Engineer: The target is an anti-sigma factor antagonist from Actinoplanes, possibly just one domain: MLPAPLWSAQVAAHDHTHTVTITGELDLHGADALRLLLIAELDTGDLSTVIADLADVTFLDSAALGALIRAYQHADDTGRQFLVRNPSRPVQRILEITGVNDILNPPADIKE

The starting nanobody, numbered sequentially like the target, is: EVQLVESGGGLVQAGGSLRLSCVASGITIGKRFMAWYRQPPGNERDWVATIGGDRIQYADSVKGRFTVSRDNAKNTLYLQMNSLEPEDTATYYCWDLDDDIWGQGTLVTVSS

Backbone model:
Amino acid sequence: MLPAPLWSAQVAAHDHTHTVTITGELDLHGADALRLLLIAELDTGDLSTVIADLADVTFLDSAALGALIRAYQHADDTGRQFLVRNPSRPVQRILEITGVNDILNPPADIKE
Amino acid sequence: EVQLVESGGGLVQAGGSLRLSCVASGITIGKRFMAWYRQPPGNERDWVATIGGDRIQYADSVKGRFTVSRDNAKNTLYLQMNSLEPEDTATYYCWDLDDDIWGQGTLVTVSS
């Protein structure tokens, strides 16, 4: 029924941080797959941080936002860190008007 | 079935206070990301506040006047509204960001 996914992800590991670079449109149809991918990365043994890089994300709805939130909660529950970075202006606005920007995309620092 | 039911709305004079409740069933609110939104008559829905884990964020227009809290024993999210102004008149909605579930809303009317 559905065509090829409207989004893709690539993972790059640097020390104890895995960056998941996400490209495309994130909506209800991709939300479960996104959540499961992020949680699988968070469950990697030597890792302390997963960053979802949203620079190439062109669309984000409430279901996909829920996937990011679930990844954040999983990280918090397991002593790891989950962050989002580089949201486009439309995505940044969604994070701001839902009140989650300062939680998911805190000001950058050097997280060990 | 998962439901959120808001209550506590009503008519109040400017400068007064109200406490809204959002009782959840079918889920445990725990550390979930939950939010309060409001829709003034004839206007767009506005973000009021978000709680996730131990973090709470407020819209600038309500900071210092509104307080979000939750009581996990009662599975209830609260919005304490103080120093109410006529501009606070709206239907207030509770939102579970984790599962994208909304309540039906409770009307607050602040008279001059």
């Amino acid at each position: 029924m559905l065509p090829a996914p409207l989004w893709s992800a690539q993972v790059a590991a640097h020390d104890h941080t895995h960056t998941v670079t996400i490209t495309g449109e994130l909506d209800l149809h991709g939300a479960d797959a996104l959540r499961l991918l992020l949680i699988a990365e968070l469950d990697t043994g030597d890792l302390s941080t997963v960053i979802a890089d949203l620079a190439d994300v062109t669309f984000l709805d409430s279901a996909a936002l829920g996937a990011l939130i679930r990844a954040y909660q999983h990280a918090d529950d397991t002593g790891r860190q989950f962050l989002v970075r580089n949201p486009s202006r439309p995505v940044q606005r969604i994070l701001e008007i839902t009140g989650v920007n300062d939680i998911l995309n805190p000001p950058a620092d050097i997280k060990e | 079935e998962v439901q959120l039911v808001e209550s506590g709305g009503g008519l109040v004079q400017a400068g007064g206070s109200l406490r809204l409740s959002c009782v959840a069933s079918g889920i445990t609110i725990g550390k979930r990301f939950m939010a309060w939104y409001r829709q003034p008559p004839g206007n767009e829905r506005d973000w009021v506040a978000t709680i996730g884990g131990d973090r709470i964020q407020y819209a600038d227009s309500v900071k210092g006047r509104f307080t979000v809290s939750r009581d996990n024993a009662k599975n209830t999210l609260y919005l304490q509204m103080n120093s109410l102004e006529p501009e606070d008149t709206a239907t207030y909605y509770c939102w579970d960001l984790d599962d994208d579930i909304w309540g039906q809303g409770t009307l607050v009317t602040v008279s001059s």

Analyst: Nothing has been measured, so every structure and every effect on binding is a model's prediction.

Engineer: Is binding diminished in the T50I+D99S variant?

Analyst: Yes, predicted binding is greatly diminished, with no reliable pose. Originally, Thr50 in CDR2 hydrogen-bonds to the backbone of target Thr98 and rests on target Gly99, while Asp99 in CDR3 forms a salt bridge with target Arg70. Isoleucine lacks the hydroxyl and serine the charge, so either could be responsible.

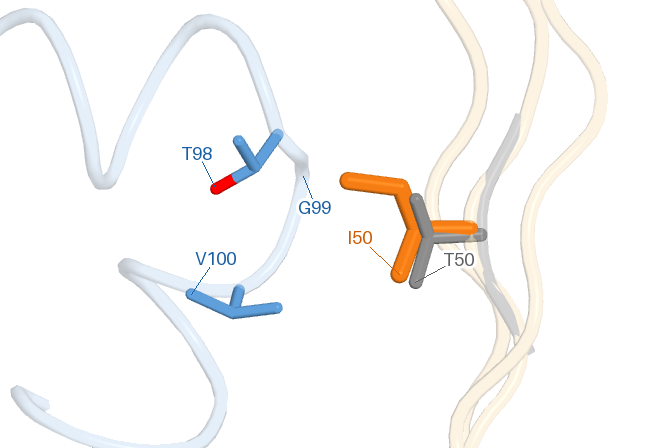
T50I laid onto the earlier pose, with the old side chain gray, the new one orange and target Thr98, Gly99 and Val100 blue. Dashes in these pictures mark polar contacts in a single prediction; the description keeps to bonds found in a majority of the models.

Engineer: Does F33W+L97E+D100F weaken or strengthen binding?

Analyst: It weakens predicted binding severely, and the placement becomes uncertain. Phe33 in CDR1 normally nestles among target Ile69, Tyr72, Gln73, Val100 and Ile103, where tryptophan may be too large. In CDR3, the replacements put a charge where Leu97 touches target Ile69 and remove Asp100's hydrogen bond to target Ser62.

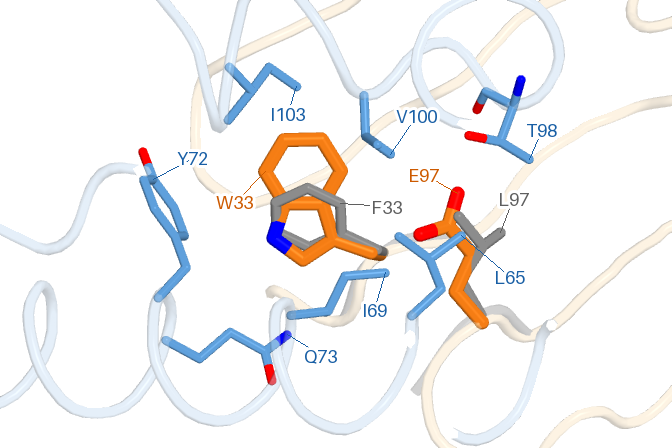
F33W and L97E laid onto the earlier pose, near target Ile69, Tyr72 and Gln73.

Engineer: Would R55F outcompete the best design so far?

Analyst: Plausibly not; the predictions are evenly matched. Arg55 in CDR2 hydrogen-bonds to the backbone of target Asp102 and touches target Ile103. Phenylalanine gives up that bond but spreads across target Gly99, Val100, Asp102 and Ile103, while binder Gln57 gains a bond to Asp102. The trade seems even, and the starting design stays.

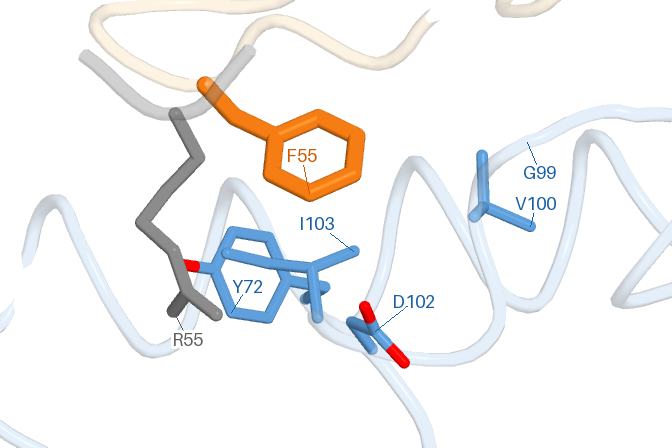
R55F beside target Gly99, Val100, Asp102 and Ile103.

Engineer: Does R55I+D98Y+D100N diminish binding?

Analyst: Yes, sharply in the prediction, which finds no dependable pose. Arg55's backbone bond is removed, and the CDR3 aspartates that hydrogen-bond to target Gln73 and Ser62 both change. Tyrosine may crowd the helix carrying Gln73, but the three effects can't be separated.

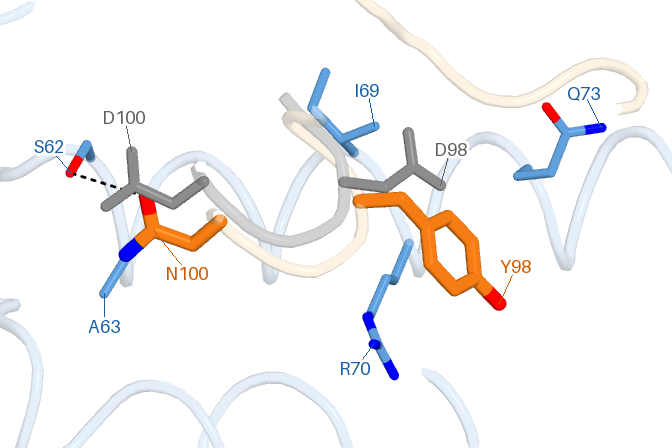
D98Y and D100N near target Ser62, Arg70 and Gln73.

Engineer: Does F33L alone weaken or strengthen it?

Analyst: It weakens predicted binding drastically, leaving no trustworthy pose. Leucine is still hydrophobic, but it is smaller and has no flat face. I infer that the target patch around Ile69, Tyr72 and Ile103 needs the ring's shape as well as its nonpolar character.

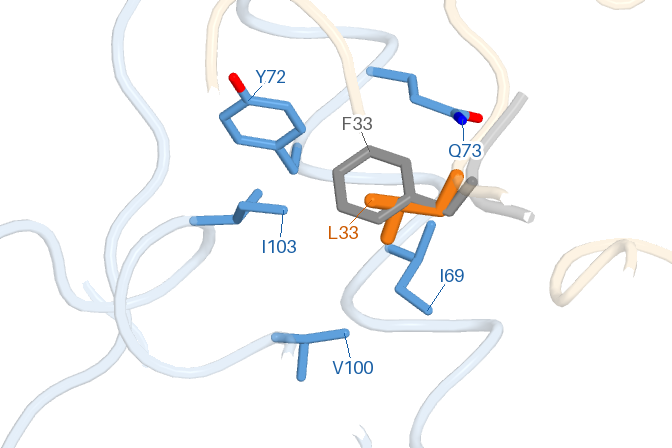
F33L among target Ile69, Tyr72, Gln73, Val100 and Ile103.

Engineer: Would L97I+D98Q+D99F outcompete the best design so far?

Analyst: No, it is predicted to lose badly. Binder Ile97 still touches target Ile69, but Gln98 now leans on Ile69 instead of bonding to target Gln73. Phe99 finds no lasting partner in place of the salt bridge to target Arg70, and binder Asp100 loses target Ser62. Losing three polar links from CDR3 is a likely explanation.

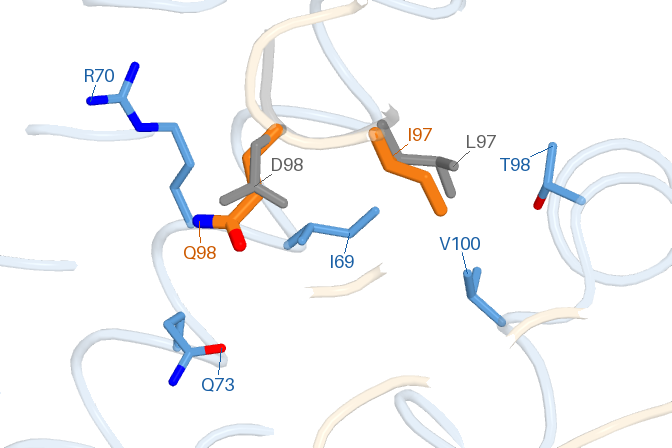
D98Q and L97I near target Ile69, Arg70 and Gln73.

Engineer: Is binding diminished with R55F+Q57S?

Analyst: No, predicted binding is undiminished, though no better. Phe55 covers the same patch as before. In CDR2, Gln57 lies against target Ile103, whereas the shorter serine hydrogen-bonds to the backbone of target Gly99, in a loop. Binder Leu97 also slips off target Ile69. Neither replacement is kept from this round.

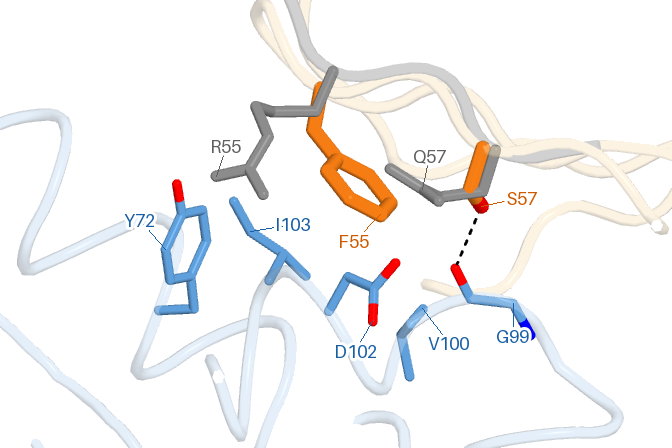
R55F and Q57S near target Gly99, Asp102 and Ile103.

Engineer: Does R32H+T50R+L97Y weaken or strengthen binding?

Analyst: It weakens it greatly in the model, with no convincing pose. Arg32 in CDR1 sits near the like-charged target Arg70, so histidine might ease repulsion. But arginine and tyrosine add considerable bulk where Thr50 meets the target backbone and Leu97 meets target Ile69, and that could outweigh any relief.

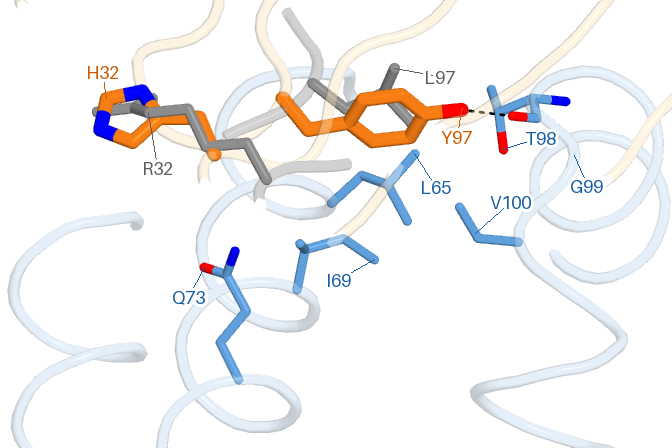
L97Y and R32H, with target Ile69, Gln73 and Thr98.

Engineer: Would F33I+Q57N+D99H beat the best design so far?

Analyst: No, it is expected to fall far behind, and its pose is unresolved. It removes the Phe33 ring, shortens the side chain touching target Ile103 and takes away the negative partner of target Arg70. F33L makes the ring a suspect, without clearing the other two.

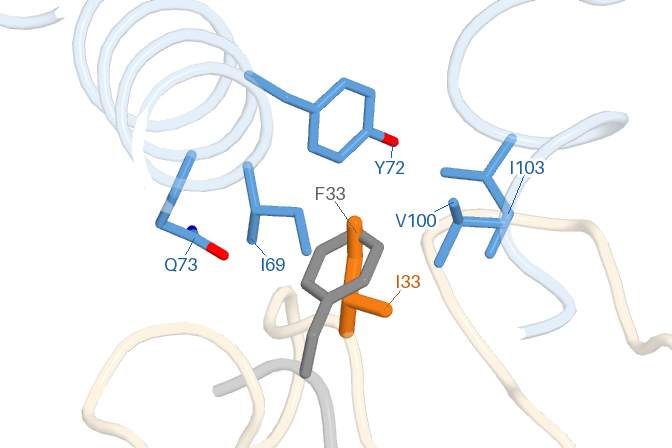
F33I among target Ile69, Tyr72, Gln73, Val100 and Ile103.

Engineer: Is binding diminished in the R55F+D98N+D100S variant?

Analyst: No, predicted binding is enhanced, and all three are carried forward. Phe55 covers its patch, and Asn98 and Ser100 keep the hydrogen bonds to target Gln73 and Ser62 without the negative charges. Binder Gln57 bonds to target Asp102, Lys31 exchanges a salt bridge with target Asp76 for a backbone bond to Gln73, and Leu97 leaves target Ile69. Since R55F alone changes little, the CDR3 pair probably contributes, perhaps because neutral groups cost less to bury.

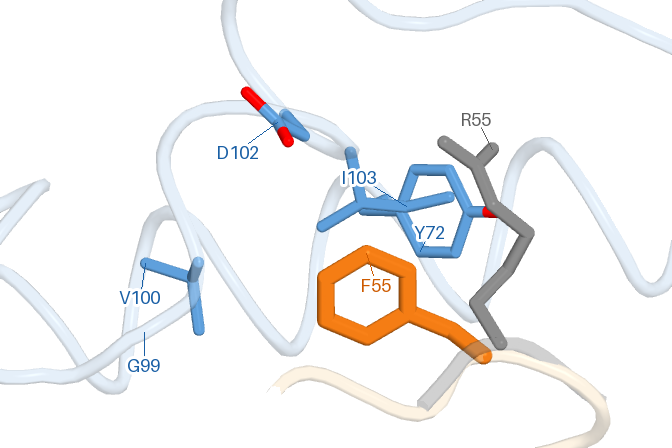
R55F with target Gly99, Val100, Asp102 and Ile103.

Engineer: Does G30S+Q57S weaken or strengthen that design?

Analyst: It strengthens predicted binding, giving a new best design so far. Position 30 in CDR1 makes no lasting contact before or after. Ser57 exchanges glutamine's bond to target Asp102 for one to the target Gly99 backbone, and binder Lys31 loses a salt bridge to target Asp77. Q57S brings no gain in its earlier pairing, so the benefit may depend on context or on Ser30.

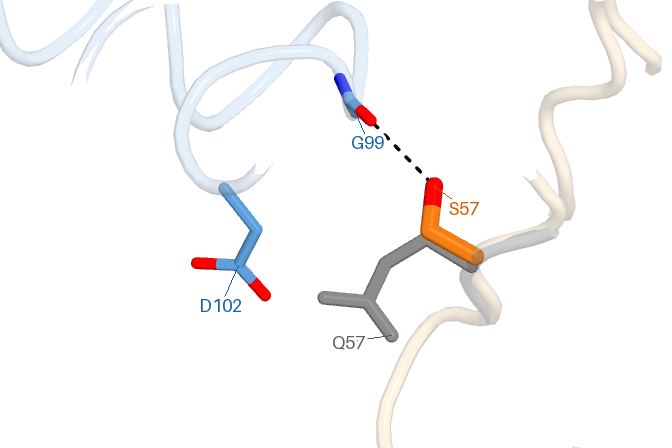
Q57S near target Gly99 and Asp102.

Engineer: Would F55G outcompete it?

Analyst: No, it is predicted to lose heavily. The ring spans four target residues, while glycine only grazes Ile103. Binder Phe33 also loses target Gln73, although Leu97 regains target Ile69. With arginine and phenylalanine both workable, position 55 appears to need a substantial side chain.

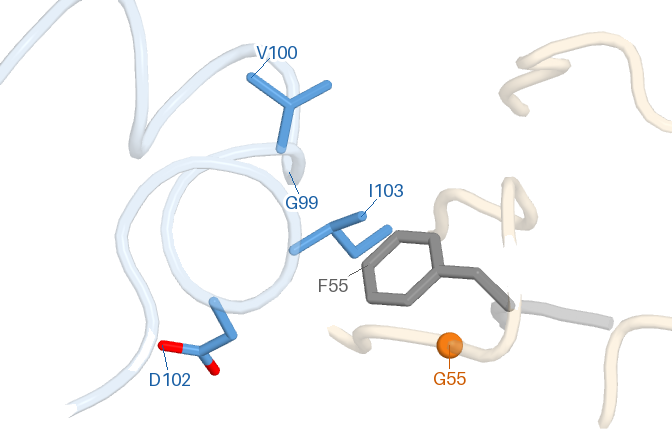
F55G beside target Gly99, Val100, Asp102 and Ile103.

Engineer: Does reverting with S57Q+N98D diminish binding?

Analyst: Yes, the predicted drop is large. Gln57 returns from the target Gly99 backbone to target Asp102, and binder Asp98 bonds to target Gln73 just as asparagine does. These contacts hardly explain such a loss. The restored charge may be costly, but it isn't isolated here.

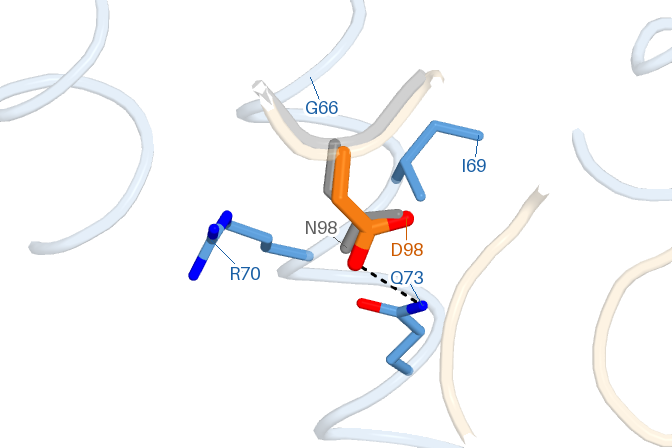
N98D near target Ile69, Arg70 and Gln73.

Engineer: Does T50A+F55Y+S57D weaken or strengthen binding?

Analyst: It weakens computed binding severely, and no credible pose emerges. Binder positions 50 and 57 lose the hydroxyls that hold the backbone of target Thr98 and Gly99. Asp57 might also repel target Asp102, and Tyr55 adds a polar tip over a largely nonpolar patch. Any of these could contribute.

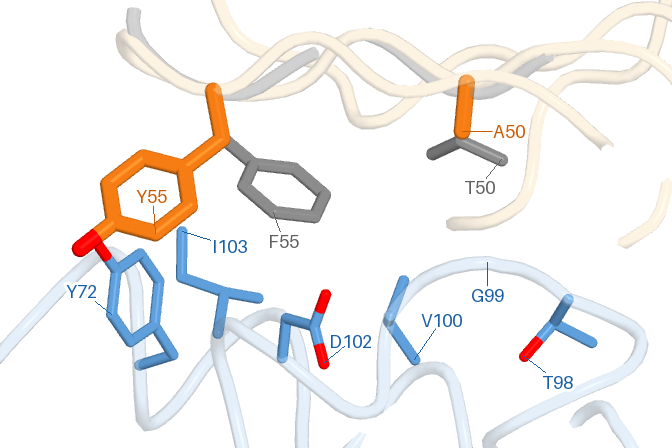
F55Y and T50A laid onto the earlier pose, near target Thr98, Gly99 and Ile103.

Engineer: Would K31N outcompete the best design so far?

Analyst: Plausibly not; they are level in the prediction, so lysine stays. This CDR1 residue bonds to target Gln73 through its own backbone, which asparagine does equally well. That probably explains why the side chain matters little.

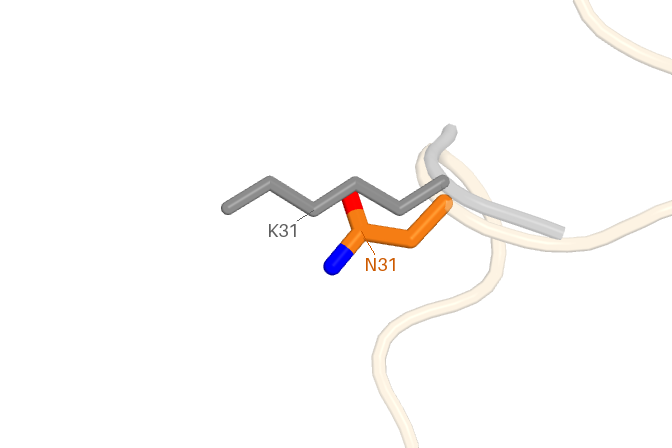
K31N, with no target residue close enough to be drawn.

Engineer: Is binding diminished by T50S?

Analyst: Yes, predicted binding is diminished, though less than in the other losses. Serine keeps the bond to the target Thr98 backbone but loses the contact with target Gly99, while binder Leu97 picks up target Ile69. Threonine's methyl group seems to add a useful fit against the loop.

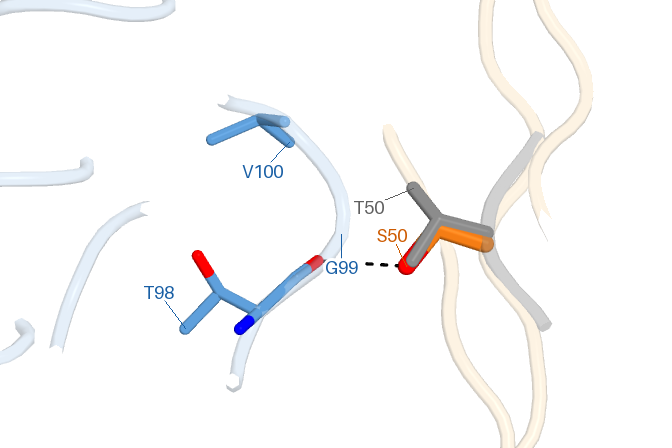
T50S beside target Thr98, Gly99 and Val100.

Engineer: Does W95H weaken or strengthen binding?

Analyst: It strengthens predicted binding, and the replacement is kept. Trp95 in CDR3 presses against target Ser62 and Thr98. Histidine makes no persistent target contact, but binder Leu97 now reaches Thr98. The smaller ring may let the loop settle better, although the contacts alone don't establish why.

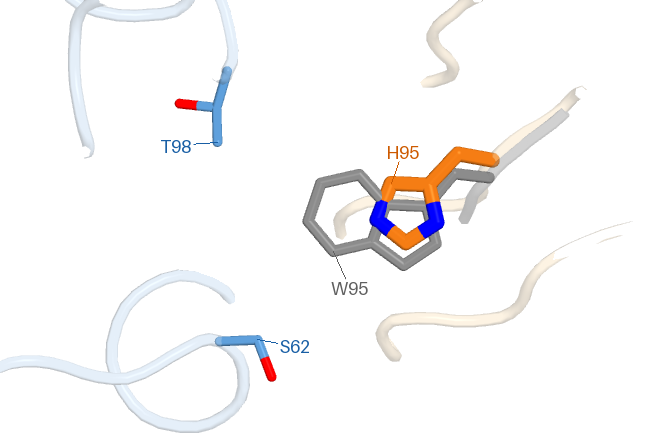
W95H near target Ser62 and Thr98.

Engineer: Would F33L, on this background, outcompete the best design so far?

Analyst: No, it is again predicted to lose by a wide margin. Leucine keeps target Ile69 and Gln73 but misses Tyr72, Val100 and Ile103. Binder Phe55 also loses target Val100 and Asp102, and Ser57 loses its bond to target Gly99. The Phe33 ring apparently helps seat CDR2 as well.

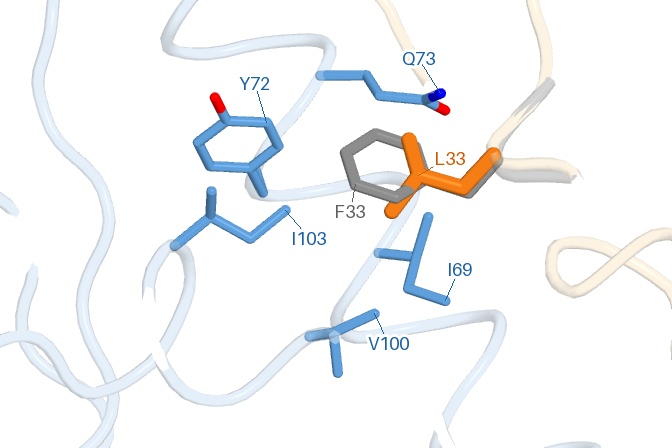
F33L against target Ile69, Tyr72, Gln73, Val100 and Ile103.

Engineer: Is binding diminished in the R32Y+F55A+L97G variant?

Analyst: Yes, greatly in the prediction, with no reliable placement. Tyrosine removes the like charge near target Arg70, but alanine strips away the Phe55 ring, and glycine removes the side chain touching target Ile69 and Thr98. The result agrees with F55G, though blame can't be assigned to one replacement.

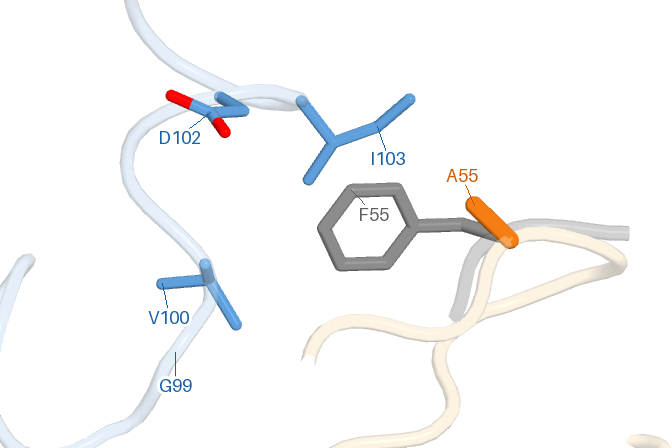
F55A laid onto the earlier pose, beside target Gly99, Val100, Asp102 and Ile103.

Engineer: Which design is best overall?

Analyst: The one carrying G30S+R55F+Q57S+W95H+D98N+D100S. It is predicted to bind far better than the start, with a confidently modelled interface: EVQLVESGGGLVQAGGSLRLSCVASGITISKRFMAWYRQPPGNERDWVATIGGDFISYADSVKGRFTVSRDNAKNTLYLQMNSLEPEDTATYYCHDLNDSIWGQGTLVTVSS

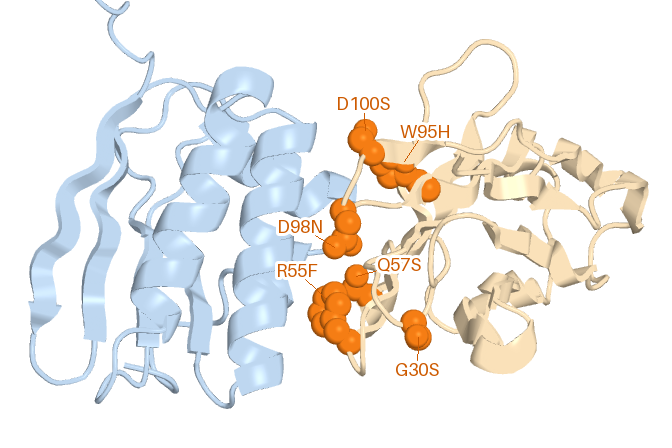
The final complex, with the target pale blue, the binder pale orange and side chains that differ from the start as orange spheres.

Engineer: What does this target want from a binder?

Analyst: The predictions favor nonpolar cover over its helices, with small polar groups gripping the Gly99 loop. Binder position 33 needs phenylalanine, spanning target Ile69, Tyr72, Val100 and Ile103. Position 55 wants a large side chain beside it, and position 50 prefers threonine, with both hydroxyl and methyl. Ser57 bonds to the same loop, while framework Tyr37 and Trp47 meet the target around Ile97, though neither is varied.

In CDR3, the favored combination has histidine rather than tryptophan at 95, Leu97 on target Ile69 and Thr98, neutral Asn98 and Ser100 bonding to target Gln73 and Ser62, and Asp99 pairing with target Arg70. Apart from position 95, that evidence comes from combined replacements.

The predictions argue against leucine at 33, stripping the side chain from 55 and trimming Thr50. Less certainly, they discourage adding bulk at 33 or 50, removing Asp99's charge and bringing back Gln57 and Asp98 together.